Scientist: The target is an HNH endonuclease signature motif containing protein from Glutamicibacter protophormiae.

Target sequence: MLLDFGRTRRFVPEVLQRAVLARDRYCLVPGCTAAVEQLEFHHTDPFALGGETKLDKIAPGCKNHHIEFDHEVVKIVWVKGLPWVLLPRDRDPAQRLRRNYSPPGVPTSIPIPE

Starting minibinder: SEVELLIQFEIFIIVKGDPERRQIMIDIIKEFSEKNGIDLSPENVMKIRDRVNKSHGVNFPLSEEQIKTVYDFVQAN

Here is the predicted structure of the unmutated complex.
Amino acid sequence: MLLDFGRTRRFVPEVLQRAVLARDRYCLVPGCTAAVEQLEFHHTDPFALGGETKLDKIAPGCKNHHIEFDHEVVKIVWVKGLPWVLLPRDRDPAQRLRRNYSPPGVPTSIPIPE
Amino acid sequence: SEVELLIQFEIFIIVKGDPERRQIMIDIIKEFSEKNGIDLSPENVMKIRDRVNKSHGVNFPLSEEQIKTVYDFVQAN
């Protein structure tokens, strides 16, 4: 069943991969130190919904965290064009939206939007 | 595709305060527009935005000012 997260054939064009790395720099999960070469690009809006691939729907994660994204153990929430993660309560009792890296002027932690 | 260009513009706006990330996006946008023969003039990009938003049922929130900002940075570099 480890192979089910392997919809690895959903391509993300190289130009979008470079753009996503410019936006997010690292795996989205705070504290993840996976090298850029180990990152995969996760579609947050699956093909089953019929949407086109968009950058605001593509998020980077290492292989381990991609599994957590696919199974919604770690949830990805889009706020103002940026993907954020919501960790499970046992890993983040504060239940805040978090980023590993944020561009200037963007915090690394915000409350869940209402 | 035209959707890809608009995504690049959105990312530029998000990262423009970081000179290193901003330059990466300038290089990406120039390379993409040259390869695909896309006119980056604000008038043309606004037409692209409006066409994509309508045909795909989406809402790229790129303002005219933001589109001009990307154009100015790309032309200067």
């Amino acid at each position: 069943m480890l192979l089910d997260f392997g919809r690895t054939r959903r391509f993300v064009p190289e130009v979008l991969q470079r753009a996503v790395l410019a936006r997010d720099r690292y795996c989205l999960v705070p504290g993840c130190t996976a090298a850029v070469e180990q990152l995969e690009f996760h579609h947050t809006d699956p093909f089953a919904l019929g949407g086109e691939t968009k950058l605001d729907k593509i998020a980077p994660g290492c292989k381990n965290h991609h599994i957590e994204f696919d199974h919604e153990v770690v949830k990805i929430v889009w706020v103002k064009g940026l993907p954020w993660v919501l960790l499970p309560r046992d890993r983040d009792p504060a239940q805040r939206l978090r980023r590993n890296y944020s561009p200037p002027g963007v915090p690394t932690s915000i409350p869940i939007p209402e | 595709s035209e959707v890809e260009l608009l995504i690049q513009f959105e990312i530029f706006i998000i990262v423009k305060g970081d000179p290193e990330r901003r330059q990466i996006m300038i290089d990406i946008i120039k390379e993409f527009s040259e390869k695909n023969g896309i006119d980056l003039s604000p008038e043309n990009v606004m037409k692209i935005r409006d066409r994509v938003n309508k045909s795909h049922g989406v809402n790229f929130p790129l303002s005219e000012e933001q589109i001009k900002t990307v154009y100015d940075f790309v032309q200067a570099n």

All structures and binding outcomes here are computed predictions, not measurements.

What happens in the mutant with I14A, V45I and D72K?

Colleague: It ranks much worse, with no reliable placement on the target. In the baseline, our starting design, the binder's Ile14 lies against the target's Arg23 and Leu82, while the other two positions make no lasting contact. Alanine may be too short to cover that patch, though the substitutions aren't separated.

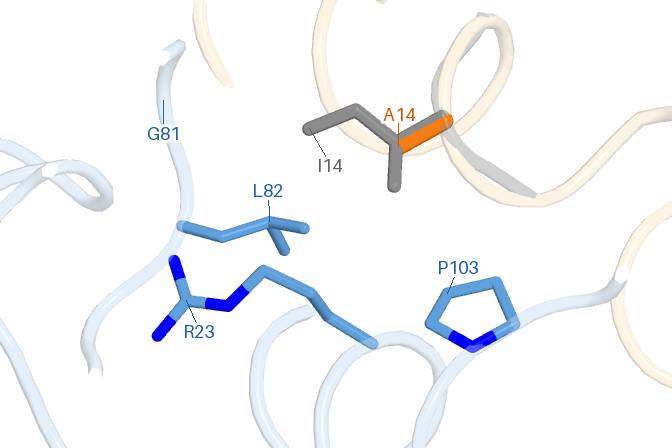
I14A laid onto the baseline pose near the target's Arg23 and Leu82, with the old side chain gray, the new one orange and target residues blue. Only one of the repeated predictions is pictured each time, with dashes for its possible hydrogen bonds; the discussion ignores those that don't recur across predictions.

Scientist: What about D18G, I28T and F32Y?

Colleague: Predicted binding is much worse, and the complex is uncertain. The binder's Asp18 was hydrogen-bonded to the target's Tyr101, and glycine has no side chain for that. In binder helix 2, Ile28 rested on the target's Arg18 and Phe32 on its Val15, so added hydroxyls may also disturb nonpolar packing.

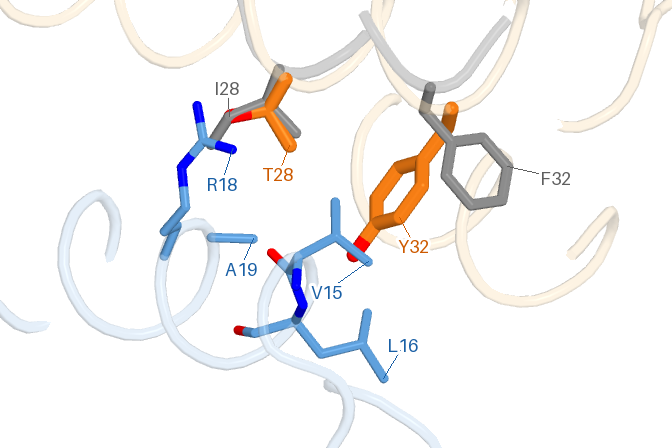
I28T and F32Y laid onto the baseline pose near the target's Val15 and Arg18.

Scientist: And I11W with V58Q?

Colleague: That ranks far worse, without a dependable pose. The binder's Ile11 fitted against the target's Ala19 and Arg23, whereas its Val58 only grazed the target's Lys54. Tryptophan may be too bulky for the space isoleucine fills.

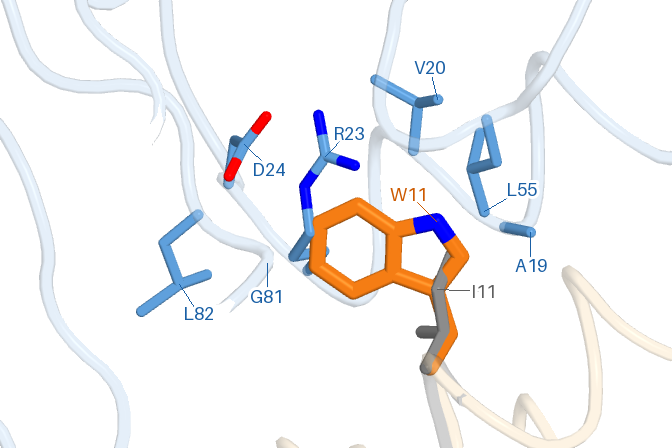
I11W laid onto the baseline pose near the target's Ala19 and Arg23.

Scientist: How do I14V, I28V and E31L fare?

Colleague: The modelled interaction gets much weaker, and no trustworthy arrangement emerges. Each valine shortens a binder side chain that touched the target. Leucine also can't make the salt bridge between the binder's Glu31 and the target's Arg18. Any of these could contribute.

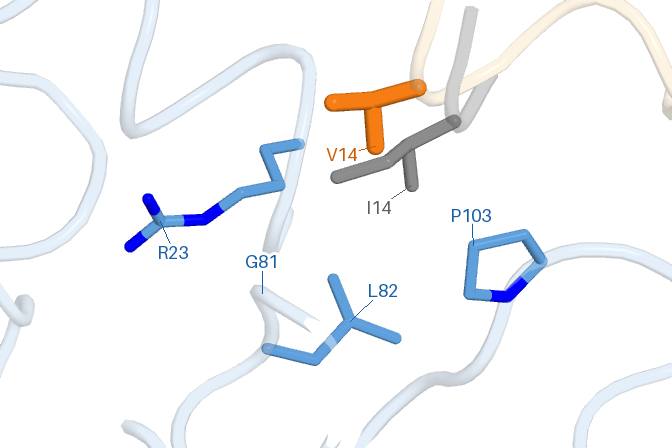
I14V near the target's Arg23 and Leu82.

Scientist: Suppose we take I7L, I14K and F32M.

Colleague: The mutant is predicted to bind far worse, with its position unresolved. The binder's Ile7 met the target's Leu16 and Leu55, and its Phe32 covered the target's Val15. Their replacements stay hydrophobic but differ in shape, which may matter. Lysine also brings positive charge near the target's Arg23.

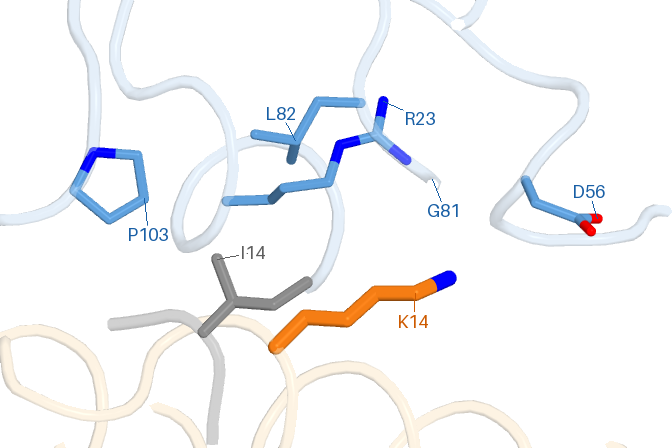
I14K near the target's Arg23 and Leu82.

Scientist: What do V3L and D18T do?

Colleague: They rank much worse, with no credible docking. The binder's Val3 had no stable contact, but its loop residue Asp18 bonded to the target's Tyr101 and leaned on Pro104. Neutral, branched threonine may be a poor stand-in for that carboxylate.

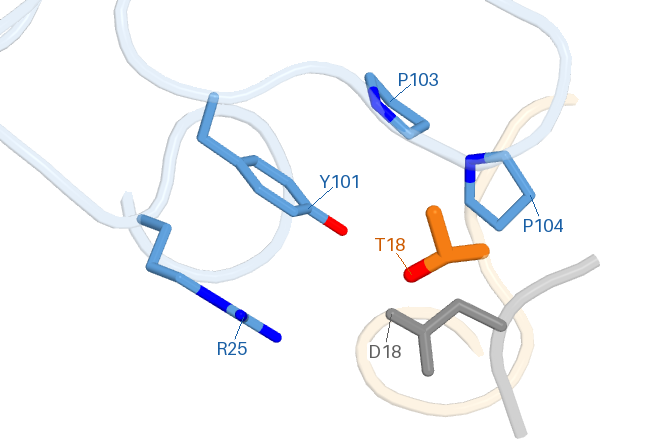
D18T laid onto the baseline pose near the target's Tyr101 and Pro104.

Scientist: How about I7Y, I11W and R21Q?

Colleague: Predicted binding is far worse, and the placement is unreliable. Two large rings replace compact isoleucines on the contact face of binder helix 1, so crowding is plausible. The binder's Arg21 touched the target's Ala22 and sat near its Arg25. Glutamine removes that like-charge pairing, but any benefit is hidden.

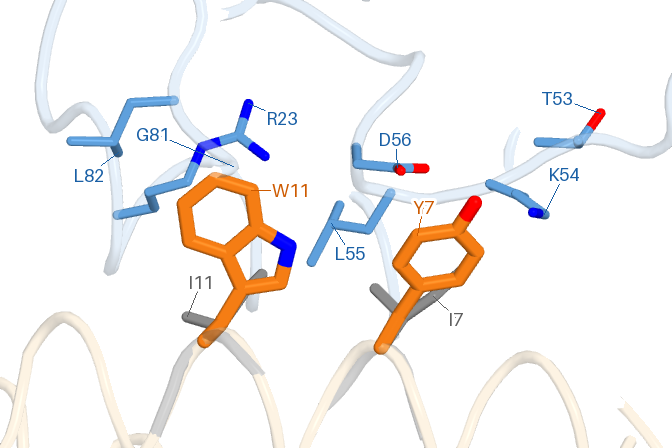
I11W and I7Y laid onto the baseline pose near the target's Arg23 and Leu55.

Scientist: And Q8L with I14R?

Colleague: This mutant ranks better and becomes the baseline. The binder's Gln8 only brushed the target's Val15, whereas leucine settles against Val15 and Leu16, a natural hydrophobic match. The binder's Arg14 gives up isoleucine's contact with the target's Arg23, but keeps Leu82, adds Gly81 and hydrogen-bonds to the Lys80 backbone. Elsewhere, the binder's Val58 and Phe60 gain contacts with the target's Glu52 and Asp56, respectively. Either substitution could account for the gain.

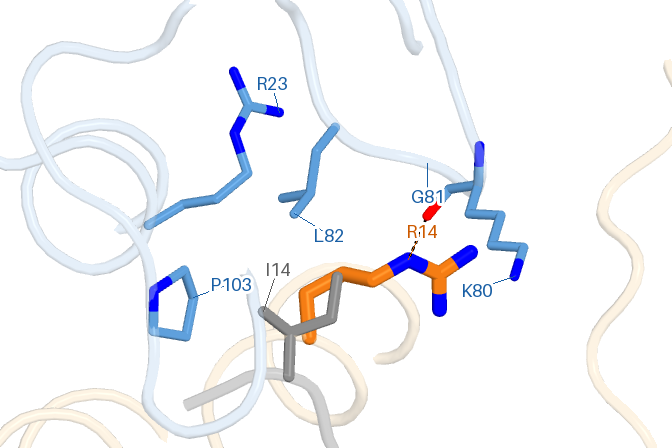
I14R near the target's Lys80, Gly81 and Leu82.

Scientist: From there, what about E4Y, R14Q and R21F?

Colleague: The modelled interaction becomes far weaker, with no convincing pose. The binder's Glu4 touched the target's Leu16, and its Arg14 and Arg21 bonded to the target's backbone at Lys80 and Leu21, respectively. Glutamine may lack the reach, and phenylalanine's ring can't donate such a bond.

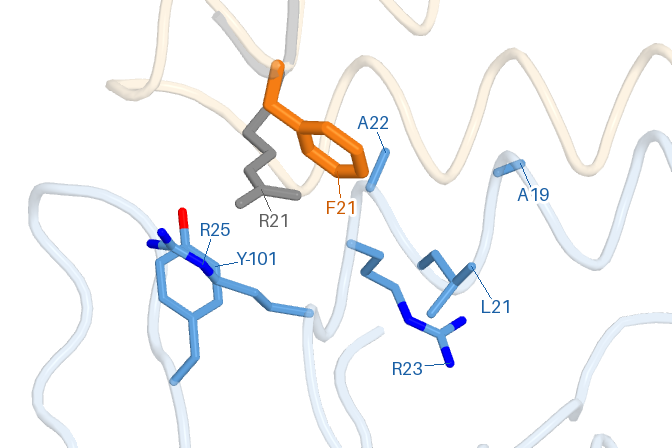
R21F laid onto the baseline pose near the target's Leu21, Ala22 and Arg25.

Scientist: What comes of S1Y and E31W?

Colleague: A much worse ranking. Binder position 1 makes no persistent contact either way. Tryptophan at 31 reaches the target's Val15 but gives up the salt bridge to Arg18, and the contacts just gained by the binder's Val58 and Phe60 disappear. The nonpolar contact seems a poor trade for the charge pair.

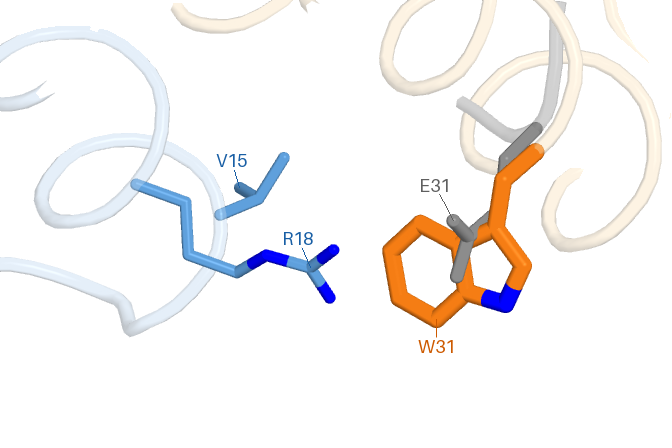
E31W near the target's Val15 and Arg18.

Scientist: And E10S, G17E and S41R?

Colleague: The mutant is predicted to bind better, so all three carry into the baseline. The binder's Glu10 sat near the target's Asp56, and serine removes that acidic pairing without adding a steady contact. Binder position 17 still just skims the target's Pro104, and 41 stays uninvolved. The binder's Glu4 gains the target's Pro13, while its His56 and Val58 gain Leu55, with Val58 leaving Glu52. Reduced repulsion is a plausible cause, but it isn't isolated.

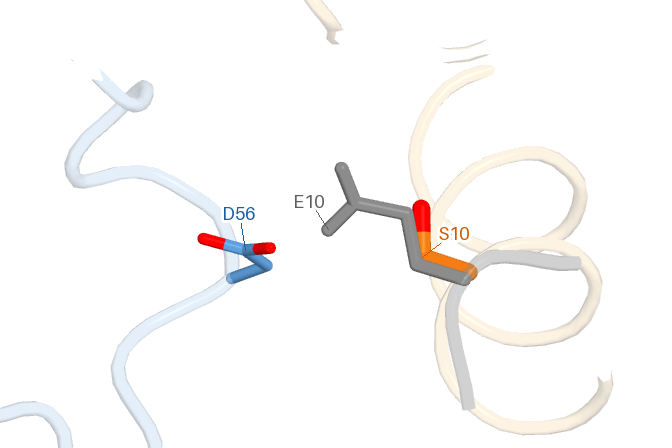
E10S near the target's Asp56.

Scientist: How do E4W and L8I compare?

Colleague: They rank about the same, so the baseline stays. Tryptophan touches the target's Pro13 and Leu16, as glutamate did. Isoleucine keeps the target's Leu16 but loses Val15. The binder's Ile28 gains the target's Ala19, and its Val3 loses Leu55. These shifts may roughly cancel.

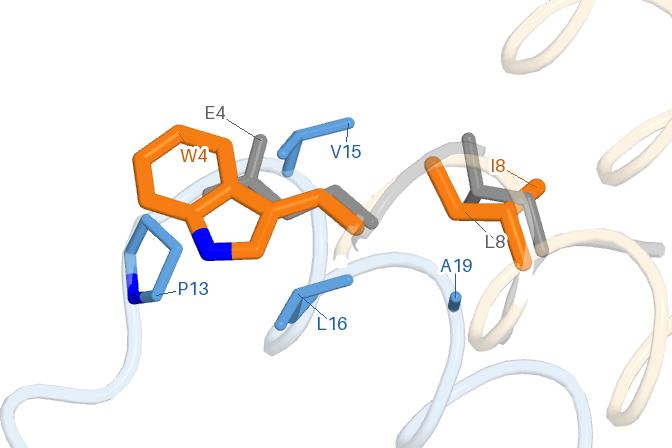
E4W and L8I near the target's Pro13, Val15 and Leu16.

Scientist: What about E4Y, R14W and R21G?

Colleague: Predicted binding is much worse, and the binder shifts. Its Tyr4 now meets the target's Gly81 instead of Pro13 and Leu16. Its Trp14 lands on the target's Ala22, abandoning the Lys80 backbone bond, while glycine at 21 holds nothing steadily. The binder's Val3 and Ile7 lose contacts too, suggesting that helix 1 has slipped out of register.

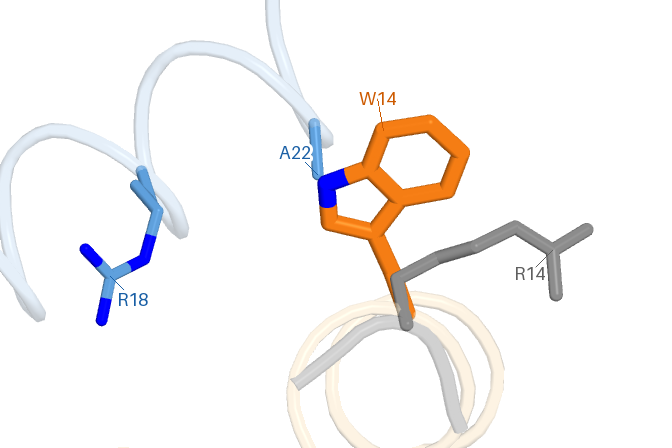
R14W near the target's Arg18 and Ala22, with the old binder laid onto the new pose.

Scientist: And D18E, E31S and F60L?

Colleague: The modelled interaction weakens sharply. Glutamate at binder position 18 preserves the contacts with the target's Tyr101 and Pro104. Serine, though, loses the salt bridge to the target's Arg18. The binder's Phe60 lay against the target's Thr53 and Leu55, while the smaller leucine only grazes Asp56. Those losses are the likelier causes.

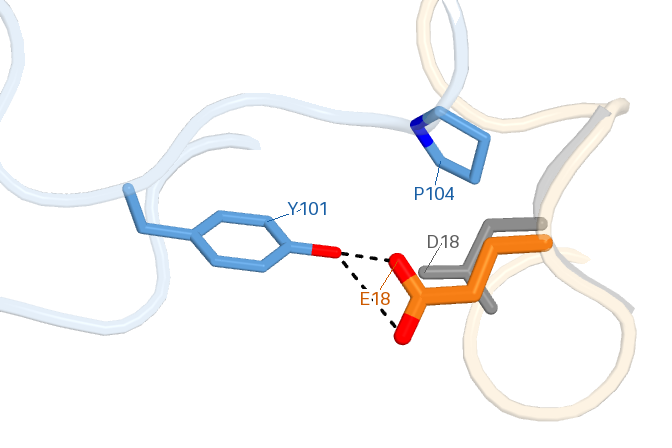
D18E near the target's Tyr101 and Pro104.

Scientist: How does the mutant with I7K, L8F and I11L do?

Colleague: It ranks far worse, and the pose moves. The binder's Lys7 forms a salt bridge with the target's Asp56 but leaves Leu16. Its Phe8 trades the target's Val15 for Ala19 and Leu55, and its Leu11 loses the target's Val20. The binder's Ile28 gains contacts, but its Val3 and Glu4 lose theirs. A new charge pair apparently can't offset the rearranged packing.

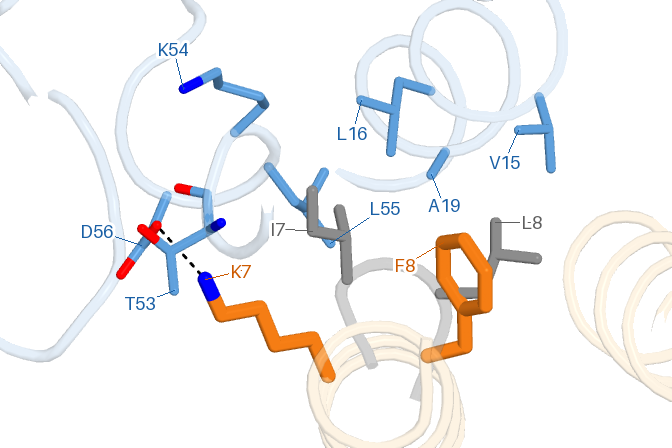
L8F and I7K near the target's Leu16, Leu55 and Asp56.

Scientist: What about L8R and M25Y?

Colleague: That is predicted to bind much worse, with no reliable complex. Arginine brings charge to where the binder's Leu8 met the target's hydrophobic Val15 and Leu16. Tyrosine may crowd the target's Ala19 and Ala22, which the binder's flexible Met25 covered.

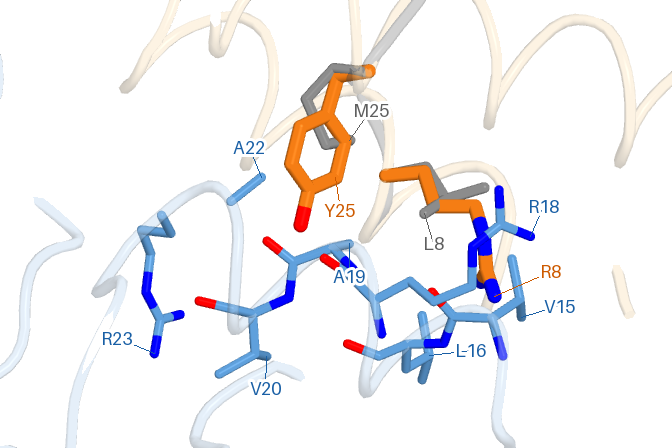
M25Y and L8R laid onto the baseline pose near the target's Val15, Leu16, Ala19 and Ala22.

Scientist: And E4P with M25F?

Colleague: The ranking is far worse. Proline keeps the target's Leu16 but loses Pro13, and could distort the start of binder helix 1. Phenylalanine still touches the target's Ala19 and Ala22, so its contacts alone don't explain the drop. The binder's Val3 loses the target's Leu55 and its Ile11 loses Val20, hinting at a looser fit.

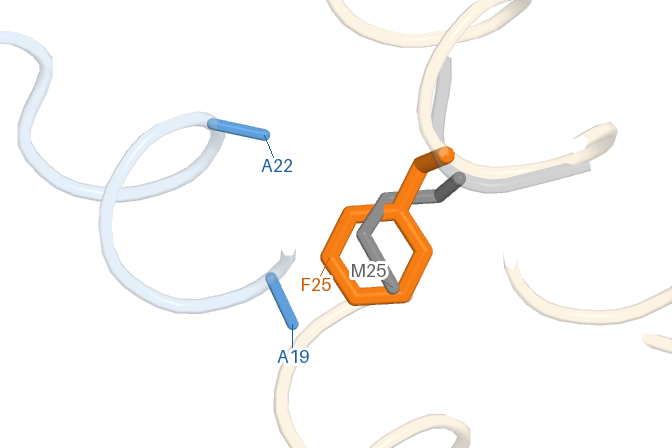
M25F near the target's Ala19 and Ala22.

Scientist: Which design is best overall?

Colleague: The one carrying Q8L, E10S, I14R, G17E and S41R. It ranks far better than the start, and its modelled interface is confident.

Its sequence: SEVELLILFSIFIRVKEDPERRQIMIDIIKEFSEKNGIDLRPENVMKIRDRVNKSHGVNFPLSEEQIKTVYDFVQAN

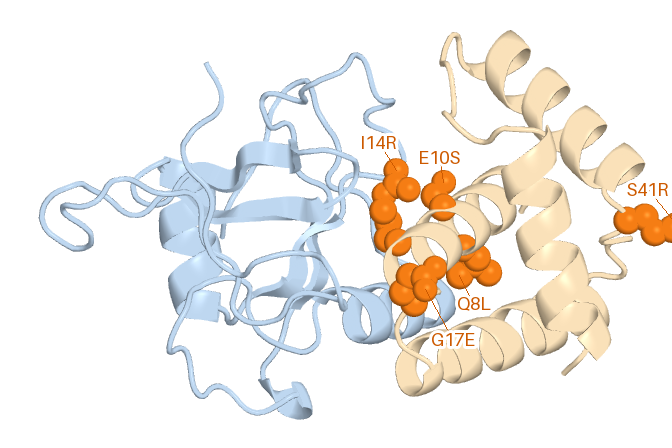
The final complex, with the target pale blue, the binder pale orange and side chains that differ from the start as orange spheres.

Scientist: So what does this target want from a binder?

Colleague: The predictions favor hydrophobic coverage of the target helix from Val15 to Arg23. Binder helix 1 supplies aliphatic Ile7, Leu8 and Ile11, and helix 2 supplies Ile24, Met25, Ile28 and Phe32. The binder's Val3, His56, Val58 and Phe60 gather around the target's Leu55.

Around that core, they favor arginine at binder position 14 for the target's Lys80 backbone, a carboxylate at 18 for its Tyr101, and glutamate at 31 for its Arg18. A small neutral residue at 10 may avoid repelling the target's Asp56, and position 4 can accommodate tryptophan, at least alongside L8I.

They disfavor aromatic rings at binder positions 7, 8, 11 and 25, positive charge at 7 or 8, proline at 4, and losing the salt bridge at 31. Since every mutant combines substitutions, each preference remains an inference.